# Side-chain swaps in a nanobody against an HTH deoR-type protein

The target, an HTH deoR-type domain-containing protein from the DPANN group, possibly a single domain of it: MEYEEKLNERQQIALNYLSKHKKIKREEYAKMFKCSTKTAFNDLNDLVKKGVLNRMGKTGRYTYYTLKFNVQSNVQSNVQ

The starting binder, a nanobody: QVQLVESGGGLVRTGGSLRLSCAASGSRSRWYMLKWYRQAPGLQREWIATILTKKVIDYASSVEGRFTGSRENEETVYLYLNNLEPEDTAVYYCEVILLRTGQAYWGQGTQVTVSS

Modelled complex:
Amino acid sequence: MEYEEKLNERQQIALNYLSKHKKIKREEYAKMFKCSTKTAFNDLNDLVKKGVLNRMGKTGRYTYYTLKFNVQSNVQSNVQ
Amino acid sequence: QVQLVESGGGLVRTGGSLRLSCAASGSRSRWYMLKWYRQAPGLQREWIATILTKKVIDYASSVEGRFTGSRENEETVYLYLNNLEPEDTAVYYCEVILLRTGQAYWGQGTQVTVSS
């Protein structure tokens, strides 16, 4: 069983970001939290390993991450 | 399987305060996002807050500065409603979305009524 407290604060804020924005790239993550791209890679891929994100696109600069399941706010244009 | 129960609603005068709670059982400490919504009669449900861990990560602009959320423990989340106005009258719901499965769970809601 995984526990909530194993997600760091950056990862939790990123999940909220992804609930409002469809995708995030490693470089955007790094800018958002003022961390290295290695830290961003490790954080994002940990979320993939935990079954929370999908890694999408081709390798390199085309790689992006999405929530495994669509979890959008109902405040704005919730479609579908 | 998650079960959610909201409580703490009631009748209060304009300018008053209430504390709502969302008690979740059966979650088994899974990774999830908890959201507060409200629905006034005849209106669409309105998102008001998103809570991860112990902090509210985001508020709707209509409630920012007046409402404060917090997670007390793995099963209980509070929403403090301050400086209430008649326009805040609604049924307040919590929703839990499990991030690994996409399943969403809702409580039955708690009524908040703000009188002039």
């Amino acid at each position: 069983m995984e526990y909530e407290e194993k997600l760091n604060e950056r990862q939790q804020i990123a999940l909220n970001y992804l609930s409002k924005h469809k995708k995030i790239k490693r470089e955007e993550y790094a800018k958002m939290f003022k961390c290295s791209t290695k830290t961003a890679f490790n954080d994002l891929n940990d979320l993939v390993k935990k079954g929370v994100l999908n890694r999408m696109g081709k390798t390199g600069r085309y790689t992006y991450y999405t929530l495994k399941f669509n979890v959008q706010s109902n405040v704005q244009s919730n479609v579908q | 399987q998650v079960q959610l129960v909201e409580s703490g609603g009631g009748l209060v005068r304009t300018g008053g305060s209430l504390r709502l709670s969302c008690a979740a059982s059966g979650s088994r400490s899974r990774w999830y996002m908890l959201k507060w919504y409200r629905q006034a009669p005849g209106l669409q449900r309105e998102w008001i807050a998103t809570i991860l861990t112990k902090k509210v990560i985001d508020y709707a602009s209509s409630v920012e500065g007046r409402f404060t959320g917090s997670r007390e423990n793995e099963e209980t989340v509070y929403l403090y409603l301050n400086n209430l106005e008649p326009e805040d009258t609604a049924v307040y719901y919590c929703e839990v979305i499990l991030l690994r499965t996409g399943q969403a769970y809702w409580g039955q809601g708690t009524q908040v009524t703000v009188s002039s």

At the starting site, the binder's CDR1 loop lies against target Leu7, Leu15, Ser19, Lys50 and Val52. CDR2 meets the target helix bearing Gln12, Asn16 and Lys20, while CDR3 reaches target Lys50, Val52 and Val71. Numbering runs sequentially along each chain, without an antibody scheme.

Every structure and every change in binding described here comes from computation, not experiment. Each variant is built on and compared with the best design so far, called the current lead. Swaps are always in the binder.

## K35H

What does histidine do in place of this CDR1 lysine?

Result: Predicted affinity rises. Lys35 only grazes target Val71, Gln72 and Ser73, whereas His35 hydrogen-bonds to the Val71 backbone and packs against the other two. A compact polar ring seems to suit this loop better than a long, flexible chain. The pose shifts, bringing binder Trp47 against target Ser73 and Gln76, and binder Val56 against target Asn16. This variant becomes the current lead.

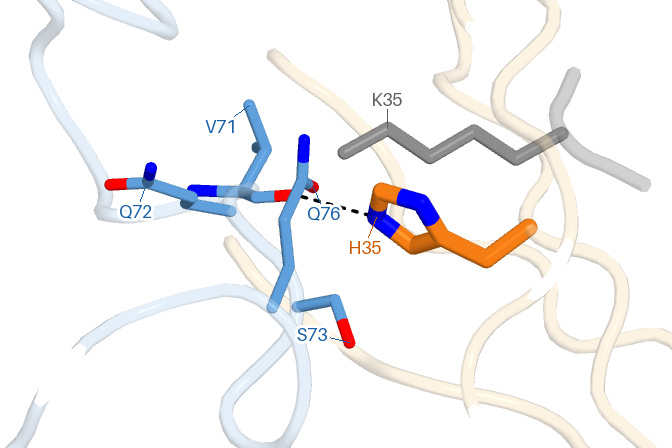
K35H beside target Val71, Gln72 and Ser73, with the old side chain gray, the new one orange and target residues blue. The close-ups each come from a single predicted structure, whose polar contacts are dashed; the text follows the consensus of the predictions, so the two can differ.

## R28Y, S29T, I97S

How do two CDR1 swaps fare alongside a serine in CDR3?

Result: The predicted effect is negative. Binder positions 28 and 29 lose their faint contacts with target Met1 and Glu2. Ser97 still meets target Val71 but offers less nonpolar surface than isoleucine, one possible cost among the three swaps.

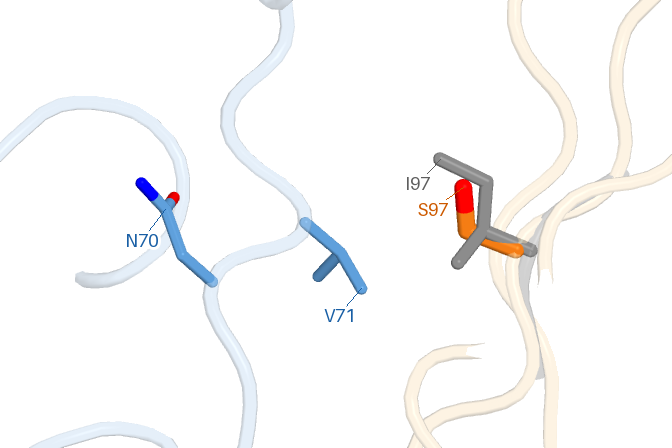
I97S near target Asn70 and Val71.

## S29R, L52Y, T101D

What follows from two new charges and a tyrosine in CDR2?

Result: Predicted affinity falls sharply, and no reliable complex emerges. Binder Leu52 rests on target Leu15 in the current lead, where tyrosine may be too bulky. The other two positions hardly reach the target, but their swaps could also contribute.

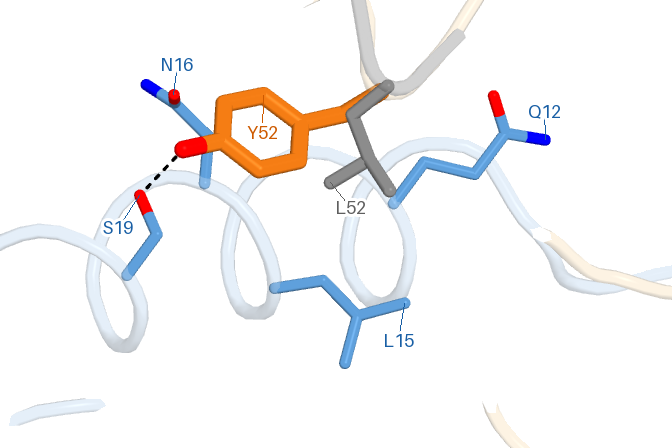
L52Y near target Gln12, Leu15 and Asn16.

## R28D, T53I, D58E, G102N

What happens when all three loops change, with a charge reversal in CDR1?

Result: The predicted effect is strongly negative, leaving the binder's placement uncertain. In the current lead, Thr53 packs against target Gln12 and Asp58 pairs with target Lys20. Glutamate keeps that negative charge, and the contacts identify no single cause.

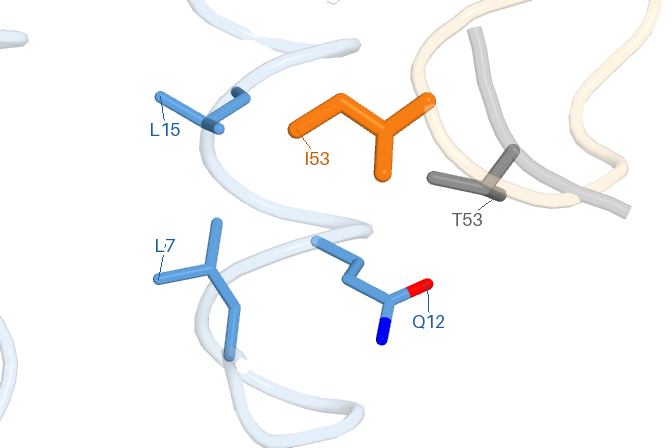
T53I near target Gln12 and Leu15, laid onto the current lead's pose.

## S29F, D58N, I97R

How does the binder respond to a CDR1 ring, one acid fewer and a CDR3 arginine?

Result: A steep fall in predicted affinity comes with no dependable pose. Asn58 cannot reproduce the salt bridge to target Lys20, and Arg97 puts charge where isoleucine meets target Val71. Either could hurt, as could Phe29 at the interface's edge.

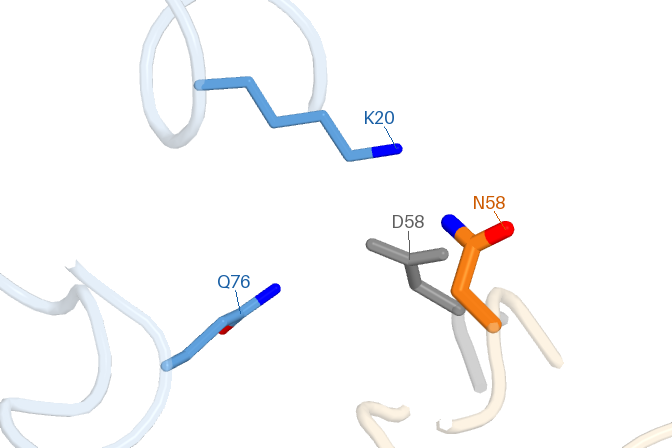
D58N near target Lys20 and Gln76, laid onto the current lead's pose.

## S29Q, V56I, L99P, G102V

What comes of proline and valine in CDR3, with larger residues in the other loops?

Result: Predicted affinity falls a long way, and the complex is unresolved. Binder Leu99 normally covers target Val52 and Val71. Proline shortens that reach, and both it and Val102 restrict the backbone, so CDR3 may lose its shape. The four swaps cannot be judged separately.

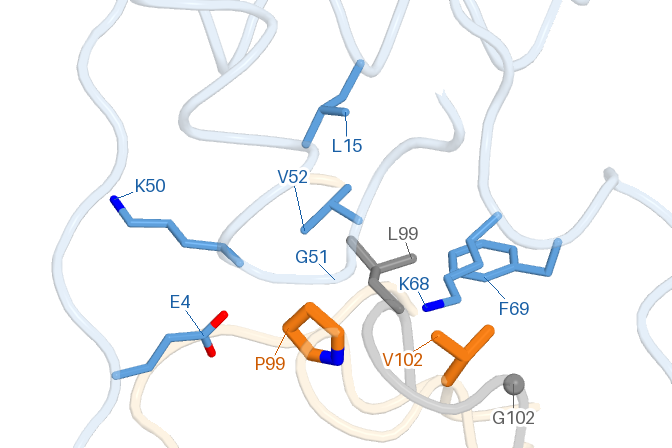
L99P and G102V near target Val52 and Phe69.

## W31Y, T53F, V56D, D58E

What do a different CDR1 ring and a more aromatic, acidic CDR2 bring?

Result: The predicted effect is positive. Tyr31 keeps tryptophan's contacts with target Leu7, Lys50 and Val52, and adds packing and backbone hydrogen bonds at target Glu4 and Glu5. Phe53 reaches beyond target Gln12 to Leu15, plausibly covering more nonpolar surface.

Asp56 stays against target Asn16, while Glu58 keeps the Lys20 salt bridge and hydrogen-bonds to target Gln76. Binder Arg28 settles onto the target's first three residues, though binder Met33 leaves target Ser19. All four swaps share the credit and enter the current lead.

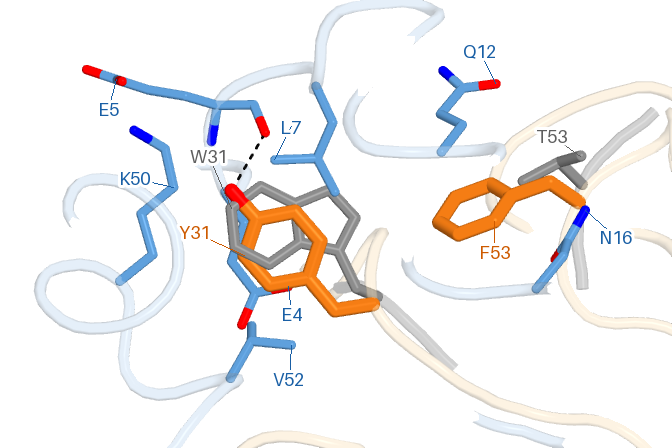
W31Y and T53F among target Glu4, Glu5, Leu7 and Gln12.

## D56A, I97A, T101N

What is the effect of two alanines and a CDR3 asparagine?

Result: Predicted affinity falls heavily, without a trustworthy pose. Alanine trims the side chains that meet target Asn16 and Val71, which may leave gaps. Binder Thr101 only brushes target Phe69, and its role is unclear.

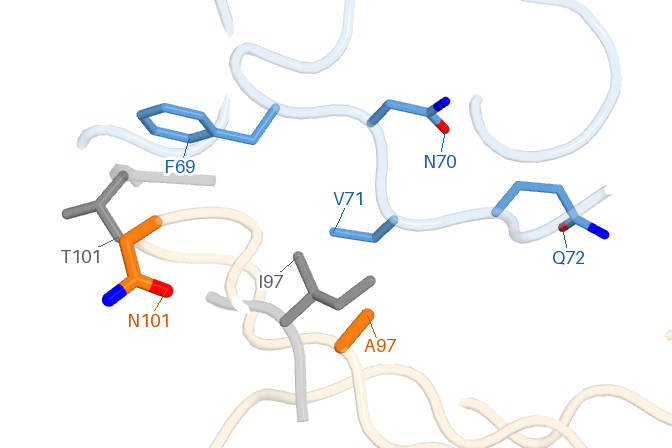
I97A and T101N near target Phe69 and Val71.

## S27P, M33Y, K55P

How do two prolines combine with a CDR1 tyrosine?

Result: The predicted effect is strongly negative. Tyr33 adds target Ser19 and Leu67 to methionine's Val71 contact, and binder Phe53 gains target Asn16. However, Pro55 gives up a salt bridge to target Glu9, and binder Arg28 loses target Met1, Tyr3 and a backbone hydrogen bond with Glu4. The prolines may distort their loops, though tyrosine cannot be cleared.

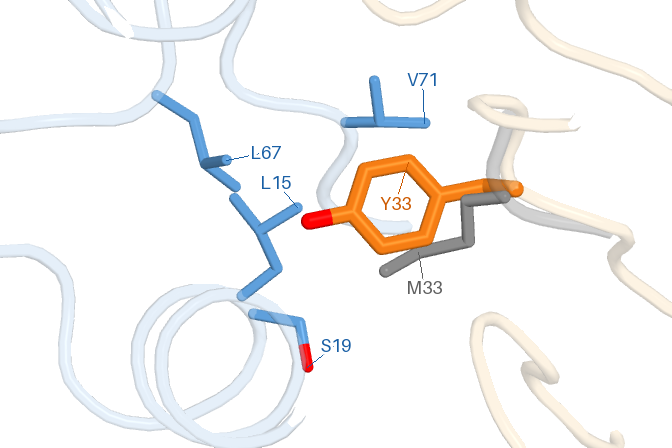
M33Y among target Ser19, Leu67 and Val71.

## H35V, F53W, I97V

What do two valines and a larger CDR2 ring do?

Result: Predicted affinity falls markedly, and the binder finds no clear position. Valine cannot make the hydrogen bonds from binder His35 to the target backbone at Val71 and Ser73. Trp53 might also crowd target Gln12 and Leu15, while Val97 offers target Val71 less surface.

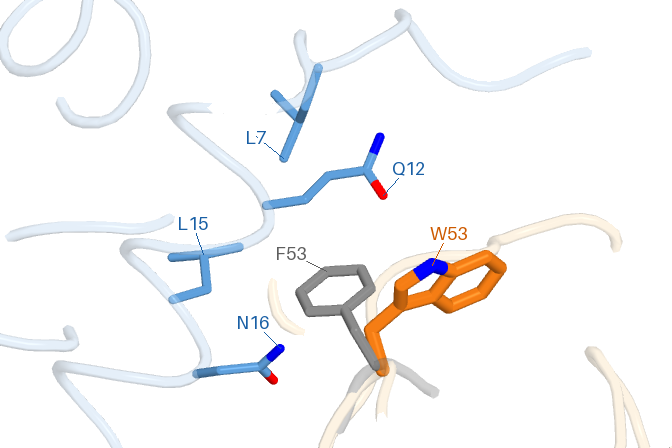
F53W near target Gln12, Leu15 and Asn16.

## Y31W, M33F, L34A

How does CDR1 fare with tryptophan restored, a phenylalanine added and a leucine shortened?

Result: Predicted affinity rises. Trp31 retains all of tyrosine's contacts, so those do not require tyrosine. Phe33 spans target Leu15, Ser19 and Val71, where methionine meets only Val71, and this nonpolar bridge between helix and loop may explain the gain. Ala34, like leucine, has no stable target contact.

Binder Phe53 gains packing and a backbone hydrogen bond at target Asn16, and binder Lys54 meets target Glu9. Binder Leu52 leaves target Leu15, and binder Lys55 and Glu58 lose their salt bridges. The three swaps join the current lead together.

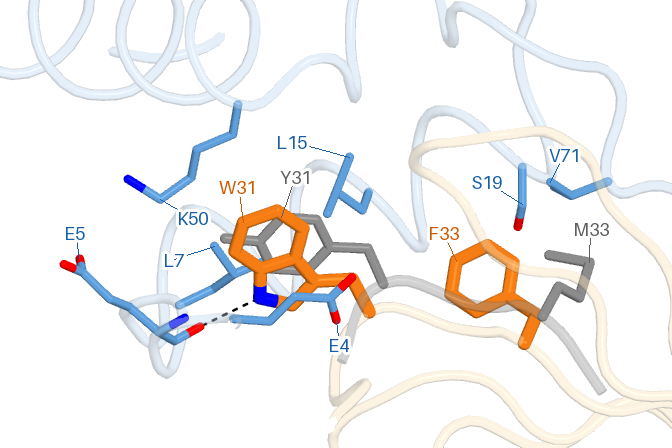
Y31W and M33F among target Leu7, Leu15, Ser19 and Val71.

## G102V

What does valine alone do at this CDR3 glycine?

Result: The predicted effect is strongly negative, with no credible pose. Gly102 scarcely touches target Phe69, so lost contact is an unlikely explanation. The loop may need glycine's backbone freedom or lack room for a branched side chain.

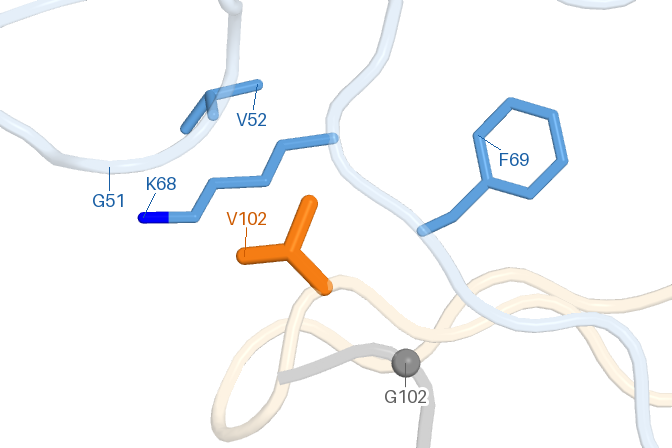
G102V near target Val52 and Phe69.

## R28V, R30K, L99R

What follows from replacing two CDR1 arginines and placing one in CDR3?

Result: Predicted affinity falls steeply, and the arrangement becomes uncertain. Arg99 brings charge to the nonpolar target pair Val52 and Val71, a likely mismatch. The replaced arginines pack against target Met1 and Lys6, so their loss may matter too.

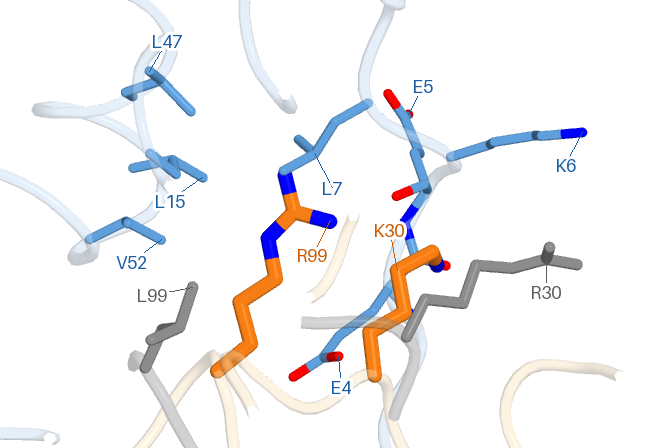
L99R and R30K near target Lys6 and Val52, laid onto the current lead's pose.

## G102L

How does leucine, branching farther from the backbone, fare here?

Result: Again the fall in predicted affinity is large, and no firm pose forms. Leucine could in principle pack against target Phe69, but its outcome suggests the difficulty goes beyond valine's particular shape.

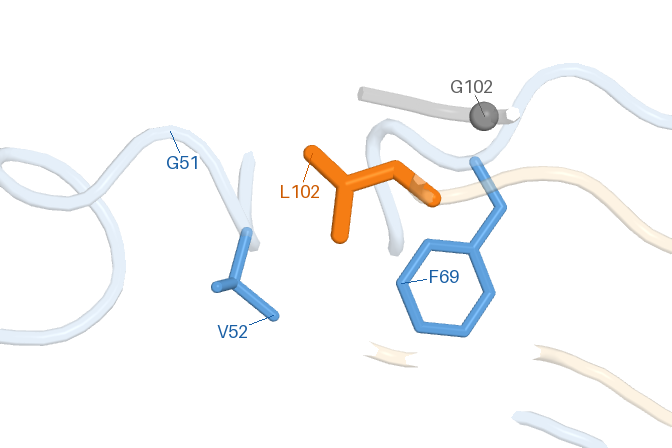
G102L near target Gly51, Val52 and Phe69.

## R28I, L52F, F53Y, E58K

What do two ring swaps and a charge reversal in CDR2 do alongside a CDR1 isoleucine?

Result: The predicted effect is negative. Phe52 keeps leucine's contact with target Asn16, but Tyr53 loses target Leu15 and Asn16, retaining only Gln12. Lys58 leaves target Lys20, perhaps through charge repulsion. Ile28 loses target Met1, and binder Trp31 loses its hydrogen bond to target Glu4. The cost could be spread among these losses.

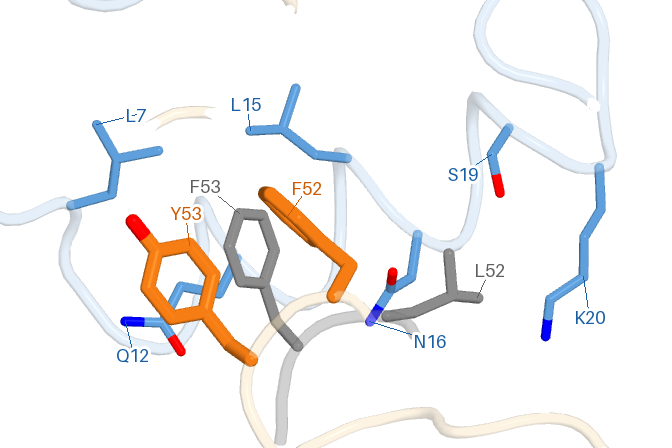
F53Y and L52F along target Gln12, Leu15 and Asn16.

## G102H

What does a polar ring do in place of the glycine?

Result: Predicted affinity falls substantially, with the pose undetermined. Histidine near target Phe69 fares like the nonpolar replacements, pointing to space or backbone shape rather than polarity.

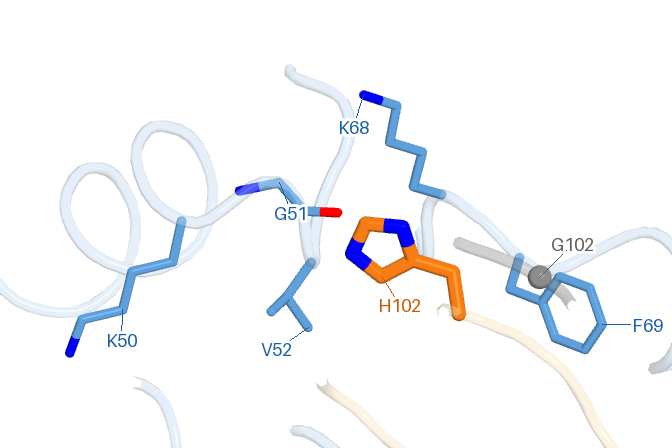
G102H near target Val52, Lys68 and Phe69.

## R28Q, R30Q, I97L, G102M

How do two CDR1 glutamines combine with leucine and methionine in CDR3?

Result: The predicted effect is strongly negative, and no convincing complex forms. The glutamines remove positive charge near the target's acidic N-terminus, and Leu97 reshapes the side chain facing target Val71. Losing Gly102 might suffice, given the single swaps there.

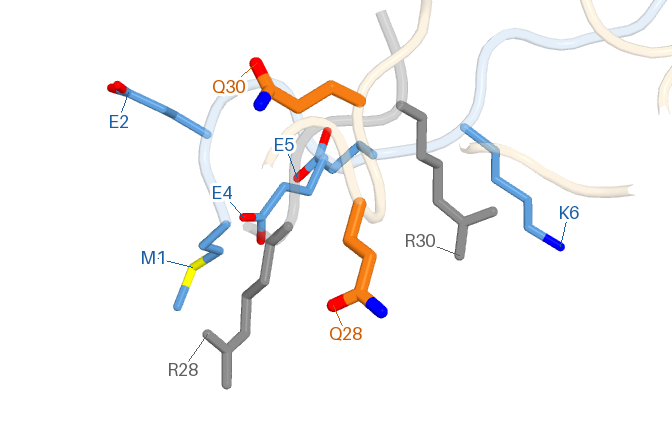
R30Q and R28Q near target Met1, Glu4 and Lys6.

## L52T

What happens with a smaller, polar residue at this CDR2 position?

Result: Predicted affinity falls. Thr52 trades leucine's packing on target Asn16 for a hydrogen bond. Binder Arg100 gains a hydrogen bond to the target Lys50 backbone, while binder Arg30 leaves target Lys6. The new bonds apparently do not repay the lost packing.

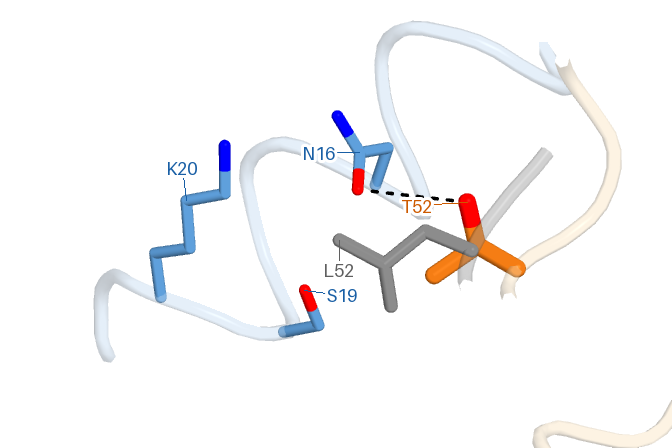
L52T near target Asn16, Ser19 and Lys20.

## R28H, S29H, W31K

What do two histidines and a lysine do to CDR1?

Result: Predicted affinity falls sharply, leaving no reliable pose. Lysine lacks the broad ring that Trp31 sets among target Leu7, Lys50 and Val52, and Lys50 may repel it. The histidines also replace residues touching target Met1 and Glu4, so the cause is not isolated.

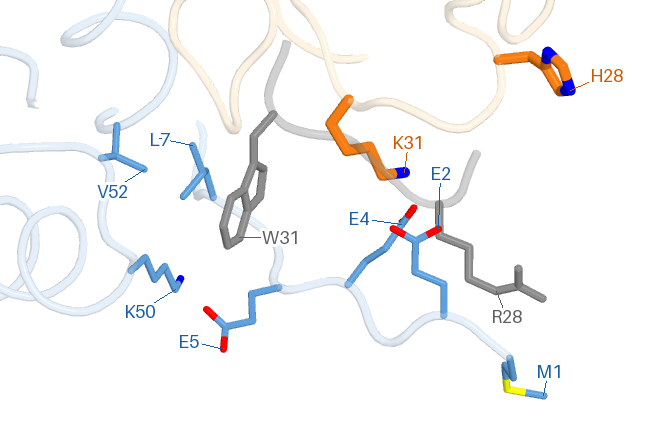
W31K and R28H near target Met1, Glu4, Leu7 and Lys50.

## The best design

The current lead carries M33F, L34A, K35H, T53F, V56D and D58E, with Trp31 back as it began. Its predicted affinity is far above the starting binder's, and its interface is modelled with confidence.

Its sequence: QVQLVESGGGLVRTGGSLRLSCAASGSRSRWYFAHWYRQAPGLQREWIATILFKKDIEYASSVEGRFTGSRENEETVYLYLNNLEPEDTAVYYCEVILLRTGQAYWGQGTQVTVSS

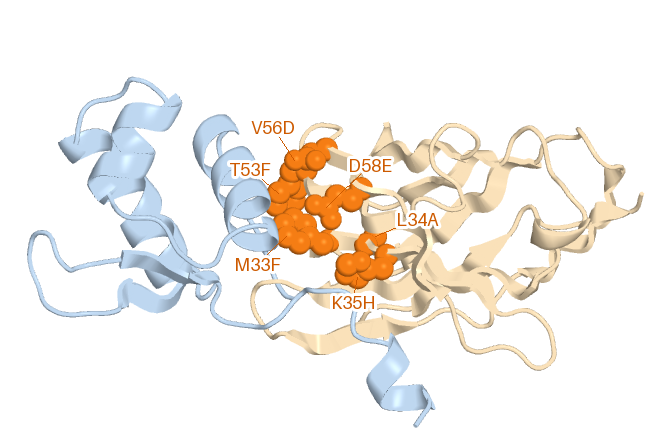
The final complex, with the target pale blue, the binder pale orange and side chains that differ from the start as orange spheres.

## What this target wants from a binder

The predictions favor an aromatic core: tryptophan or tyrosine at binder position 31 against target Leu7, Lys50 and Val52, Phe33 bridging target Leu15 and Val71, and Phe53 along target Gln12, Leu15 and Asn16. Nonpolar Ile97 and Leu99 cover the target's Val71 and Val52, although evidence for all these positions comes from combined swaps.

Single swaps give clearer support to His35, which bonds to the target Val71 backbone, to leucine over threonine at 52, and to Gly102.

Around this core, the modelled interface favors acids at binder positions 56 and 58, with Asp56 finally supplying the salt bridge to target Lys20. Binder residues 28 to 31 follow the target's N-terminus, and framework Tyr37, Arg45 and Trp47 meet target Ser73 and Val75.

Above all, the predictions argue against replacing Gly102. More tentatively, they disfavor positive charge at 31, 58, 97 or 99, smaller side chains at 97, and prolines at 27, 55 or 99.